How does a small helical protein take hold of a surface where greasy side chains lie among charged ones? Covering the hydrocarbon pays, but pulling water off a charge costs energy unless a partner is supplied. That was the problem posed by our target, a BrnT family toxin from Francisella.

The target sequence was: MLEFEWDNKKNKSNIEKHKLPFELAKYVFECGNFERYIDDKKQYNETRYIGFGELENILFCVSYTIRKNKIRIISFRRARQKELDKVRAKK

The starting minibinder, 91 residues long, was: DKEDEEEVKTIIKIIFHMIKKADKMDDDDFEILRVLLRILRRLLKDMGVSDEEIIRILRKIAKIAEKVKNPNENKRKFRRLLKKIIRELRQ

Here is the predicted structure of the unmutated complex.
């Protein structure tokens, strides 16, 4: 069972900007077409991920980290197909 | 059970927030609303709410959206969206 956590201030900001409460991010993780990518920018002390998943034929992305077996949600928004295509094409 | 009820309350709150700002909704906002409405429907079904009661809740949301002063185009989009989600329950 996936366990989630987040900063409540970031959740409220995400709702204001994107209309998406972090509580709903679990549906993206549970979809059968979830794709995870590592954001390995040099300034991170911990691995940062961006995950893509499709819900009801709409693409979403979740920015998150993993801390002590919990998924820490940083942002949750709708994604454009071009964003996913770009990440997939980066070789 | 109590977790599902809290999730429903959160989703309903966000839907009404979006409806109150209906004059400012763009196509992306309507796609998010569609996802929210479908998740709401799923949660209510999981809680054992009958299809008839779910339809009544969705129709109440539609009536509130009709009462909010907004452009006729957005009123038509709301009506079309709610009708589609209700139709899916009958299948």
């Amino acid at each position: 069972m996936l366990e989630f956590e987040w900063d409540n201030k970031k959740n409220k900001s995400n709702i204001e900007k994107h209309k998406l409460p972090f509580e709903l991010a679990k549906y993206v993780f549970e979809c059968g077409n979830f794709e995870r990518y590592i954001d390995d920018k040099k300034q991170y002390n911990e691995t940062r991920y961006i995950g893509f998943g499709e819900l009801e034929n709409i693409l979403f992305c979740v920015s998150y980290t993993i801390r002590k077996n919990k998924i820490r949600i940083i942002s949750f928004r709708r994604a454009r197909q071009k964003e996913l295509d770009k990440v997939r094409a980066k070789k | 059970d109590k977790e599902d009820e809290e999730e429903v309350k959160t989703i309903i709150k966000i839907i009404f927030h979006m409806i109150k700002k209906a004059d400012k909704m763009d196509d992306d906002d309507f796609e998010i609303l569609r996802v929210l409405l479908r998740i709401l429907r799923r949660l209510l079904k999981d809680m054992g709410v009958s299809d008839e009661e779910i339809i009544r809740i969705l129709r109440k949301i539609a009536k509130i959206a009709e009462k909010v002063k907004n452009p006729n185009e957005n009123k038509r989009k709301f009506r079309r969206l709610l009708k589609k989600i209700i139709r899916e329950l009958r299948q």

Nothing was measured at the bench: every structure and every effect on binding was computed. Each trial made one or more swaps in the best design so far, the incumbent, and was judged against it.

## Trial 1: I14V and E31Y

The first change was I14V with E31Y, and the predicted verdict was neutral for binding. One swap trimmed a branched side chain on the binder's first helix, and the other replaced an acid with an aromatic ring on its second. Neither design could be placed reliably on the target, so there were no contacts to compare. The starting design stayed.

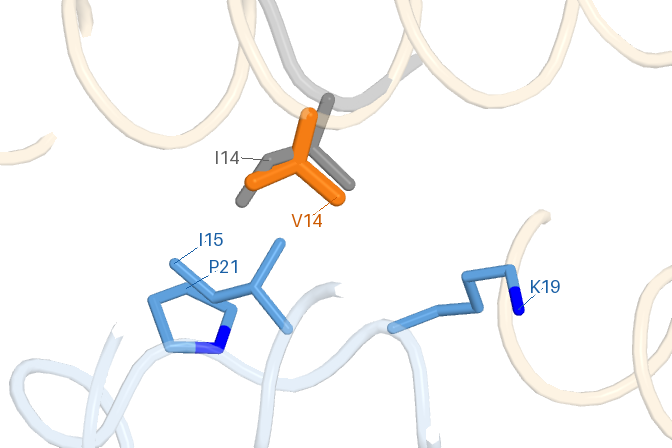
The binder's I14V swap beside target Ile15, Lys19 and Pro21, with the old side chain gray, the new one orange and target residues blue. Each close-up shows one of several predicted models, with close polar atoms joined by dashes; a bond that most other predictions lack is treated as absent in the text.

## Trial 2: E6R and D46E

Our model estimated that E6R with D46E boosted binding. The binder now took up a credible position, although neither its Arg6, on the first helix, nor its Glu46, on the second, kept a steady hold on the target. The charge reversal may have suited the target's acidic groups, but direct contacts did not explain the gain. Both swaps were carried forward.

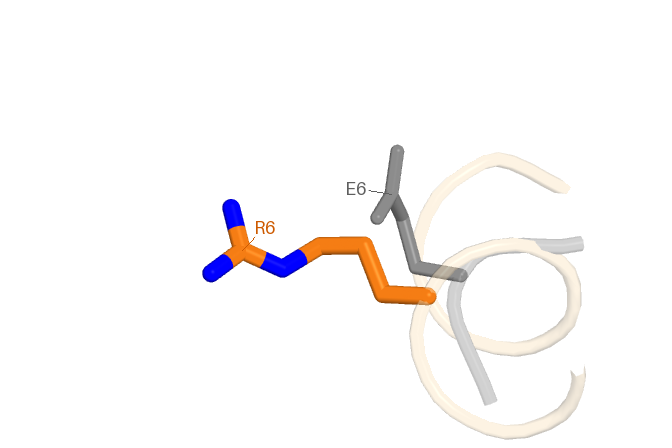
The binder's E6R swap, with no target residue near enough to be drawn.

## Trial 3: E31N and R42F

The expected effect of E31N with R42F on affinity was detrimental. On the incumbent's second helix, Glu31 had rested against target Ile58 and Arg78, and Arg42 against target Tyr27. After the swaps, the binder's placement became uncertain. Long, charged side chains may have suited these partly polar surroundings better, though either swap could have been responsible. Neither was kept.

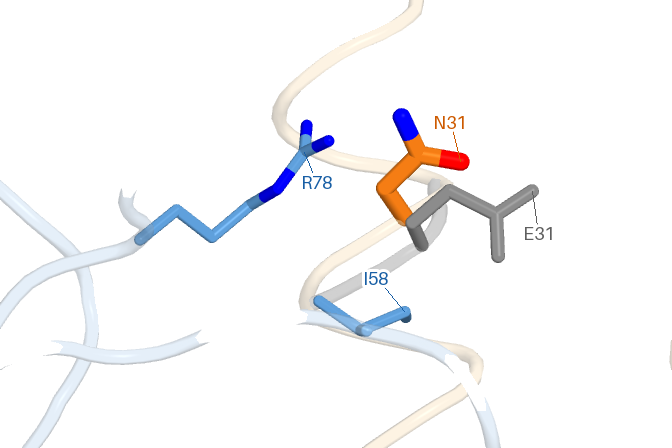
The binder's E31N swap, with target Ile58 and Arg78.

## Trial 4: E7D, R34K and L43F

With E7D, R34K and L43F, predicted affinity sank below the incumbent's. Binder Glu7 had formed a salt bridge with target Lys26. Binder Arg34 had hydrogen-bonded to the backbone of target Glu56 and leaned on Ile58, while binder Leu43 grazed target Tyr27. The variant had no dependable binding position and was dropped. Every charge had been preserved, which suggested that reach and shape mattered too.

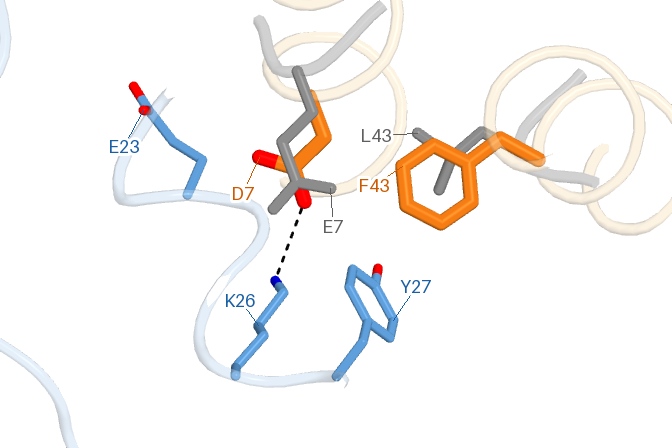
The binder's E7D and L43F swaps, with target Glu23, Lys26 and Tyr27.

## Trial 5: M18W and D27W

Applied to this binder, M18W and D27W were predicted to be neutral for binding. Binder Trp18 lay against target Lys19, as methionine had. Binder Trp27 just brushed target Arg78, where aspartate had made no lasting contact, and binder Glu3 lost its salt bridge to target Lys26. The large rings apparently found little new surface to cover, and the incumbent stood.

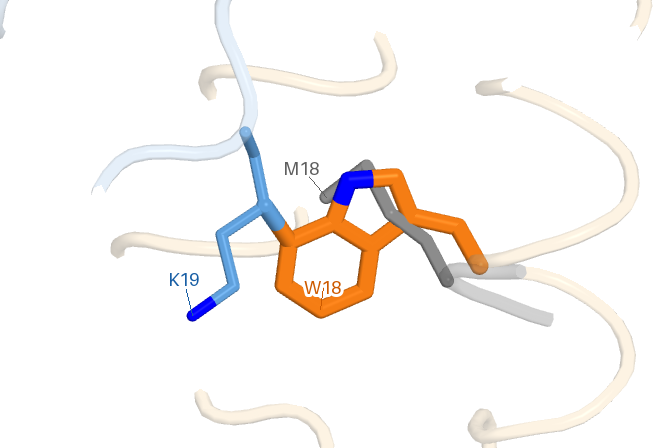
The binder's M18W swap, with target Lys19.

## Trial 6: E7I and I39M

E7I with I39M left the binder gripping more tightly, according to the prediction. Binder position 7 gave up its salt bridge to target Lys26 and, as isoleucine, settled against Glu23. Binder position 39 kept target Tyr27 but traded Leu24 for Leu55 and Glu56.

An exposed salt bridge often earns little because water competes for both partners, so nonpolar contact may have been the better bargain. The swaps shared the credit and entered the incumbent together.

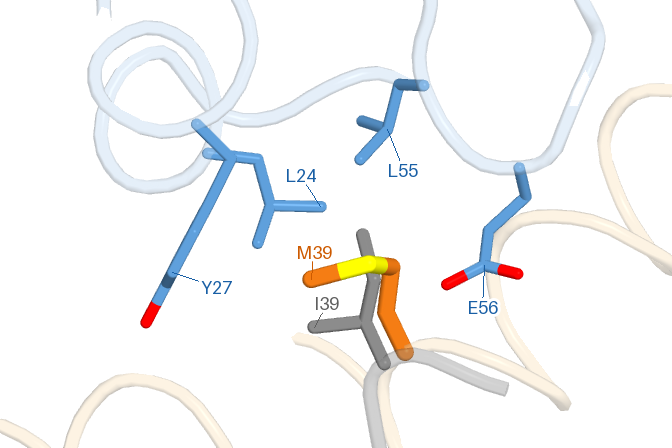
The binder's I39M swap, with target Leu24, Tyr27, Leu55 and Glu56.

## Trial 7: M18L and L36F

For M18L with L36F, the computed verdict was strongly destabilizing for binding. Binder Met18 had lain against target Lys19, while Leu36, on the binder's second helix, had only skimmed target Lys19 and Leu24. The variant could no longer be placed with confidence and was discarded. Light contact need not mean spare room: phenylalanine may have crowded the interface, or leucine may have lacked methionine's reach.

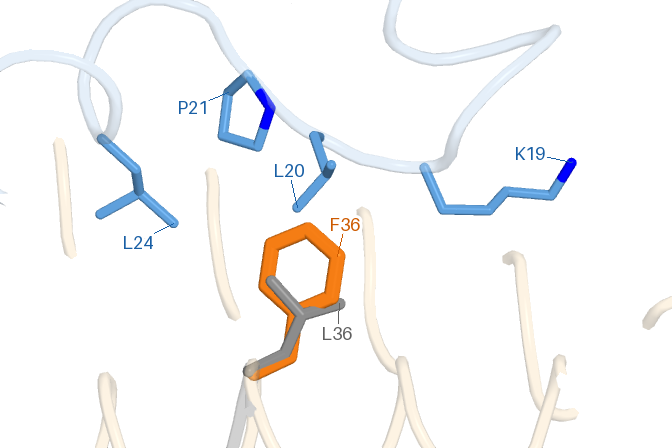
The binder's L36F swap laid onto the earlier design's pose, with target Lys19, Leu20, Pro21 and Leu24.

## Trial 8: D28E, R38L and M39Y

Our model estimated that D28E, R38L and M39Y, all on the second helix, greatly diminished binding. Binder position 28 moved its salt bridge from target Arg78 to Arg80, while still touching Arg78. Binder Leu38 met target Glu56 as arginine had, and binder Tyr39 kept target Tyr27 and Leu55 but exchanged Glu56 for Leu24.

Elsewhere, target Ile58 lost binder Val35 and gained binder Glu31, and binder Arg34 hydrogen-bonded to the backbone of target Glu56. These mixed changes did not explain so large a fall. The incumbent remained.

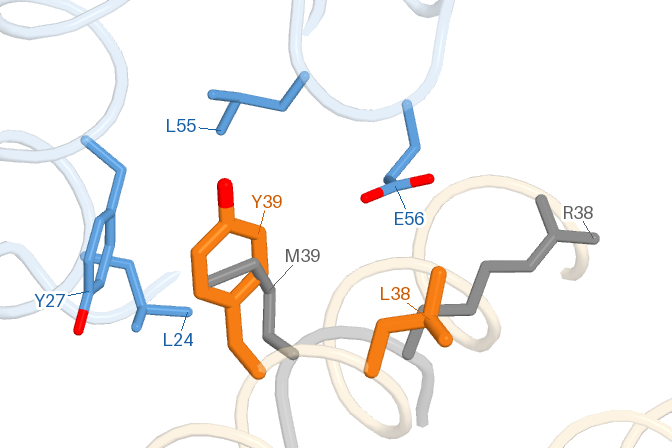
The binder's M39Y and R38L swaps, with target Leu24, Tyr27, Leu55 and Glu56.

## Trial 9: I14T

The expected effect of I14T on affinity was strongly beneficial. Binder Ile14 had touched target Ile15, Lys19 and Pro21, and threonine kept Lys19 and Pro21. Salt bridges appeared from binder Lys21 to target Glu16 and from binder Arg42 to target Glu56, while binder Ile7 shifted from target Glu23 to Tyr27.

Here the credit belonged to a single swap. Threonine is branched like isoleucine but smaller and more polar, and it perhaps let both helices seat more comfortably. This variant became the incumbent.

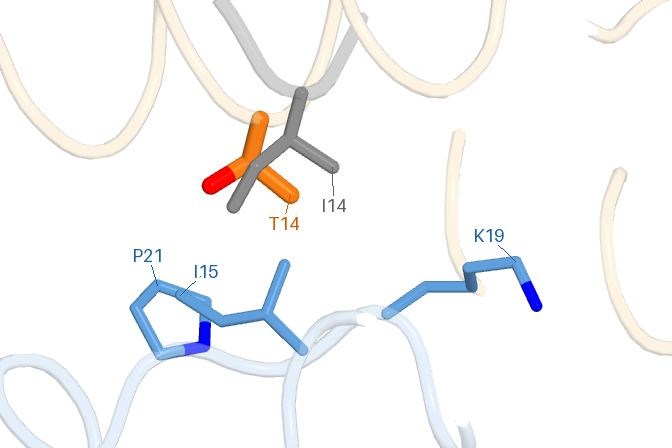
The binder's I14T swap, with target Ile15, Lys19 and Pro21.

## Trial 10: I7K and E31L

With I7K and E31L, modelled affinity fell below the incumbent's. Binder Lys7 stayed on target Tyr27 and added a salt bridge to Glu30. Binder Leu31 only grazed target Ile58 and Arg78, whereas glutamate had pressed against Arg78.

Binder Thr10, Asp29 and Val35 picked up contacts, but binder Arg6 lost its bridge to target Glu23, and binder Ile32 came away from target Lys19 and Phe60. The losses presumably outweighed the gains, and both swaps were dropped.

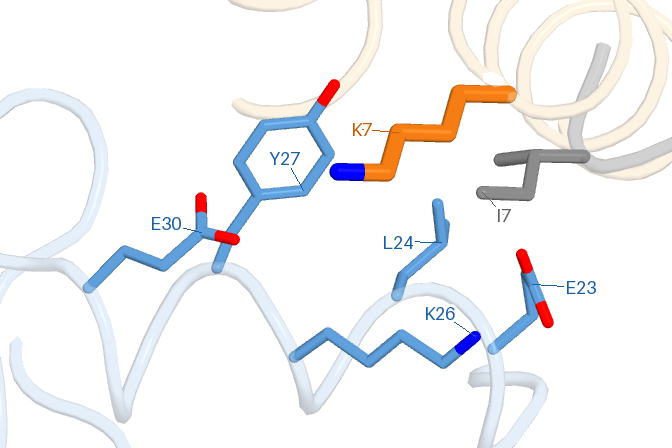
The binder's I7K swap, with target Glu23, Leu24, Lys26, Tyr27 and Glu30.

## Trial 11: L43V

Applied to the incumbent, L43V was predicted to be neutral for binding. The shorter side chain still reached target Tyr27. Binder Met39 gained target Leu24 and binder Arg42 gained Tyr27, while binder Asp28, Glu31 and Val35 lost their links to target Arg80, Arg78 and Glu56, respectively. Contact seemed simply to have shifted along the second helix, and Leu43 was retained.

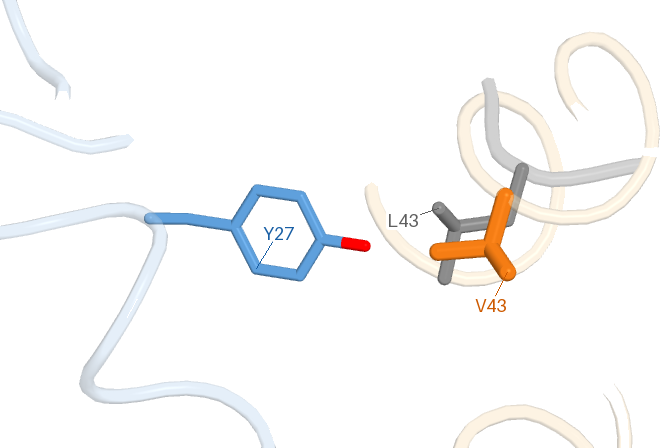
The binder's L43V swap, with target Tyr27.

## Trial 12: T14I and K21F

T14I with K21F was expected to leave the binder holding on far less tightly. Binder Ile14 regained target Ile15, but binder Phe21 found no stable partner where lysine had paired with target Glu16. Binder Arg42 lost its bridge to target Glu56, and binder Ile7 slid back from target Tyr27 to Glu23.

This largely reversed trial 9, which pointed to position 14, although K21F may have contributed. The incumbent kept Thr14 and Lys21.

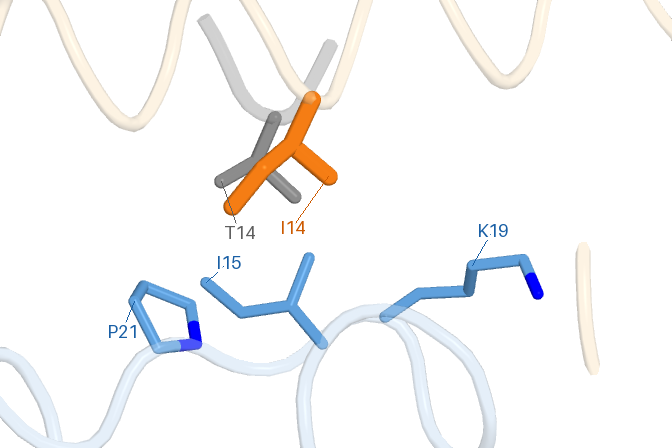
The binder's T14I swap, with target Ile15, Lys19 and Pro21.

## Trial 13: D1S, I19V and R38S

For D1S, I19V and R38S, the predicted verdict was neutral for binding. Binder positions 1, at the chain's tip, and 19, on the first helix, had no lasting target contact before or after. Binder Ser38 still met target Glu56, suggesting that arginine was dispensable there. Binder Arg34 gained a hydrogen bond to that glutamate's backbone, while binder Met39 left it and binder Asp28 lost target Arg80. The incumbent was unchanged.

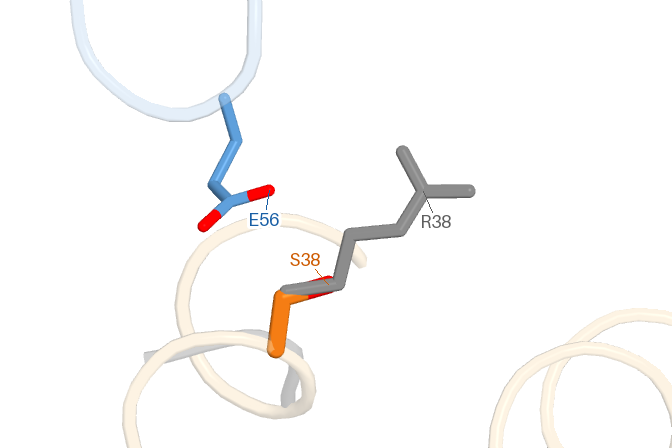
The binder's R38S swap, with target Glu56.

## Trial 14: I7D

Our model estimated that I7D diminished binding. Binder Ile7 had rested on target Tyr27. Aspartate touched target Leu24 and Tyr27, hydrogen-bonded to that tyrosine and formed a salt bridge with Lys26. Meanwhile, binder Arg6 lost its bridge to target Glu23, and binder Met39 parted from target Glu56.

The new polar bonds plausibly failed to repay those losses and the cost of stripping water from a carboxylate. Ile7 stayed.

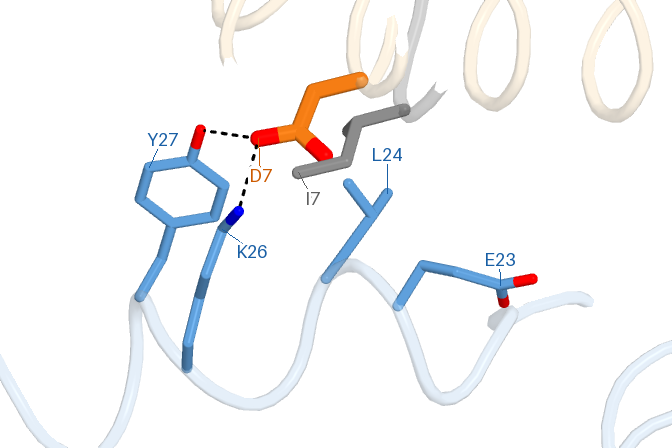
The binder's I7D swap, with target Glu23, Leu24, Lys26 and Tyr27.

## Trial 15: R34F and M39I

From R34F with M39I, no real effect on affinity was expected. Binder Arg34 had only brushed target Glu56 and Ile58, and phenylalanine held nothing steadily. Binder Ile39 skimmed target Leu24, Tyr27 and Glu56, where methionine had sat against Tyr27 and Glu56. A new salt bridge from binder Glu31 to target Arg78 may have offset the looser fit. Neither swap was adopted.

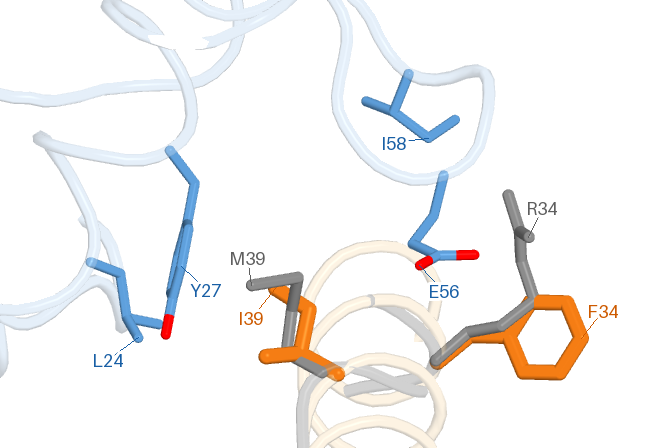
The binder's M39I and R34F swaps, with target Leu24, Tyr27, Glu56 and Ile58.

## Trial 16: D4K, T10A and H17Y

With D4K, T10A and H17Y, all on the first helix, predicted affinity rose above the incumbent's. Binder position 4 still grazed target Tyr27, and position 10 still lay on target Pro21 and Glu23. Binder Tyr17 exchanged histidine's hydrogen bond to target Glu16 for packing across Ile15, Glu16 and Lys19.

Binder Ile7 spread onto target Glu23 and Lys26, and binder Thr14 reached target Ile15, although binder Arg6 and Lys21 lost their salt bridges. Broader packing may have driven the gain, but no swap was tested alone. All three were kept.

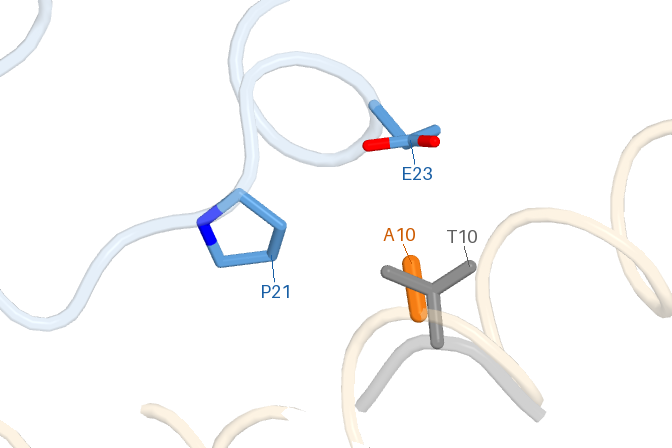
The binder's T10A swap, with target Pro21 and Glu23.

## What this target wanted

The best design overall came from trial 16 and carried D4K, E6R, E7I, T10A, I14T, H17Y, I39M and D46E. Its interface was confidently modelled, and its predicted binding was far better than the starting design's.

Its sequence was: DKEKERIVKAIIKTIFYMIKKADKMDDDDFEILRVLLRMLRRLLKEMGVSDEEIIRILRKIAKIAEKVKNPNENKRKFRRLLKKIIRELRQ

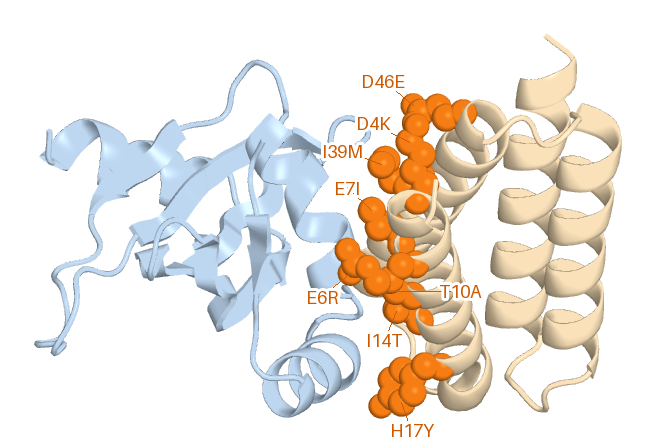
The whole final complex, with the target pale blue, the binder pale orange and side chains that differ from the start as orange spheres.

On the binder's first helix, the predictions most clearly favored a small, polar threonine at 14, against target Ile15, Lys19 and Pro21, and a nonpolar isoleucine at 7, against target Glu23, Leu24, Lys26 and Tyr27. Binder Ala10, Tyr17 and Met18 extended that face, with support only from combined swaps, and binder Glu3 paired with target Lys26.

On the second helix, the favored design laid nonpolar Ile32, Val35, Met39 and Leu43 across a target patch that included Leu20, Leu24, Tyr27, Ile58 and Phe60, while binder Asp28 bridged to target Arg78 and Arg80. Binder positions 38 and 43 tolerated smaller side chains.

The predictions argued against aspartate at binder position 7 and isoleucine at 14. Less certainly, since those swaps came in groups, they disfavored lysine at 7, replacing Glu31, and aromatic rings at 36, 39, 42 or 43. Overall, they favored closely fitting, mostly nonpolar side chains flanked by charged partners over added bulk or salt bridges for their own sake.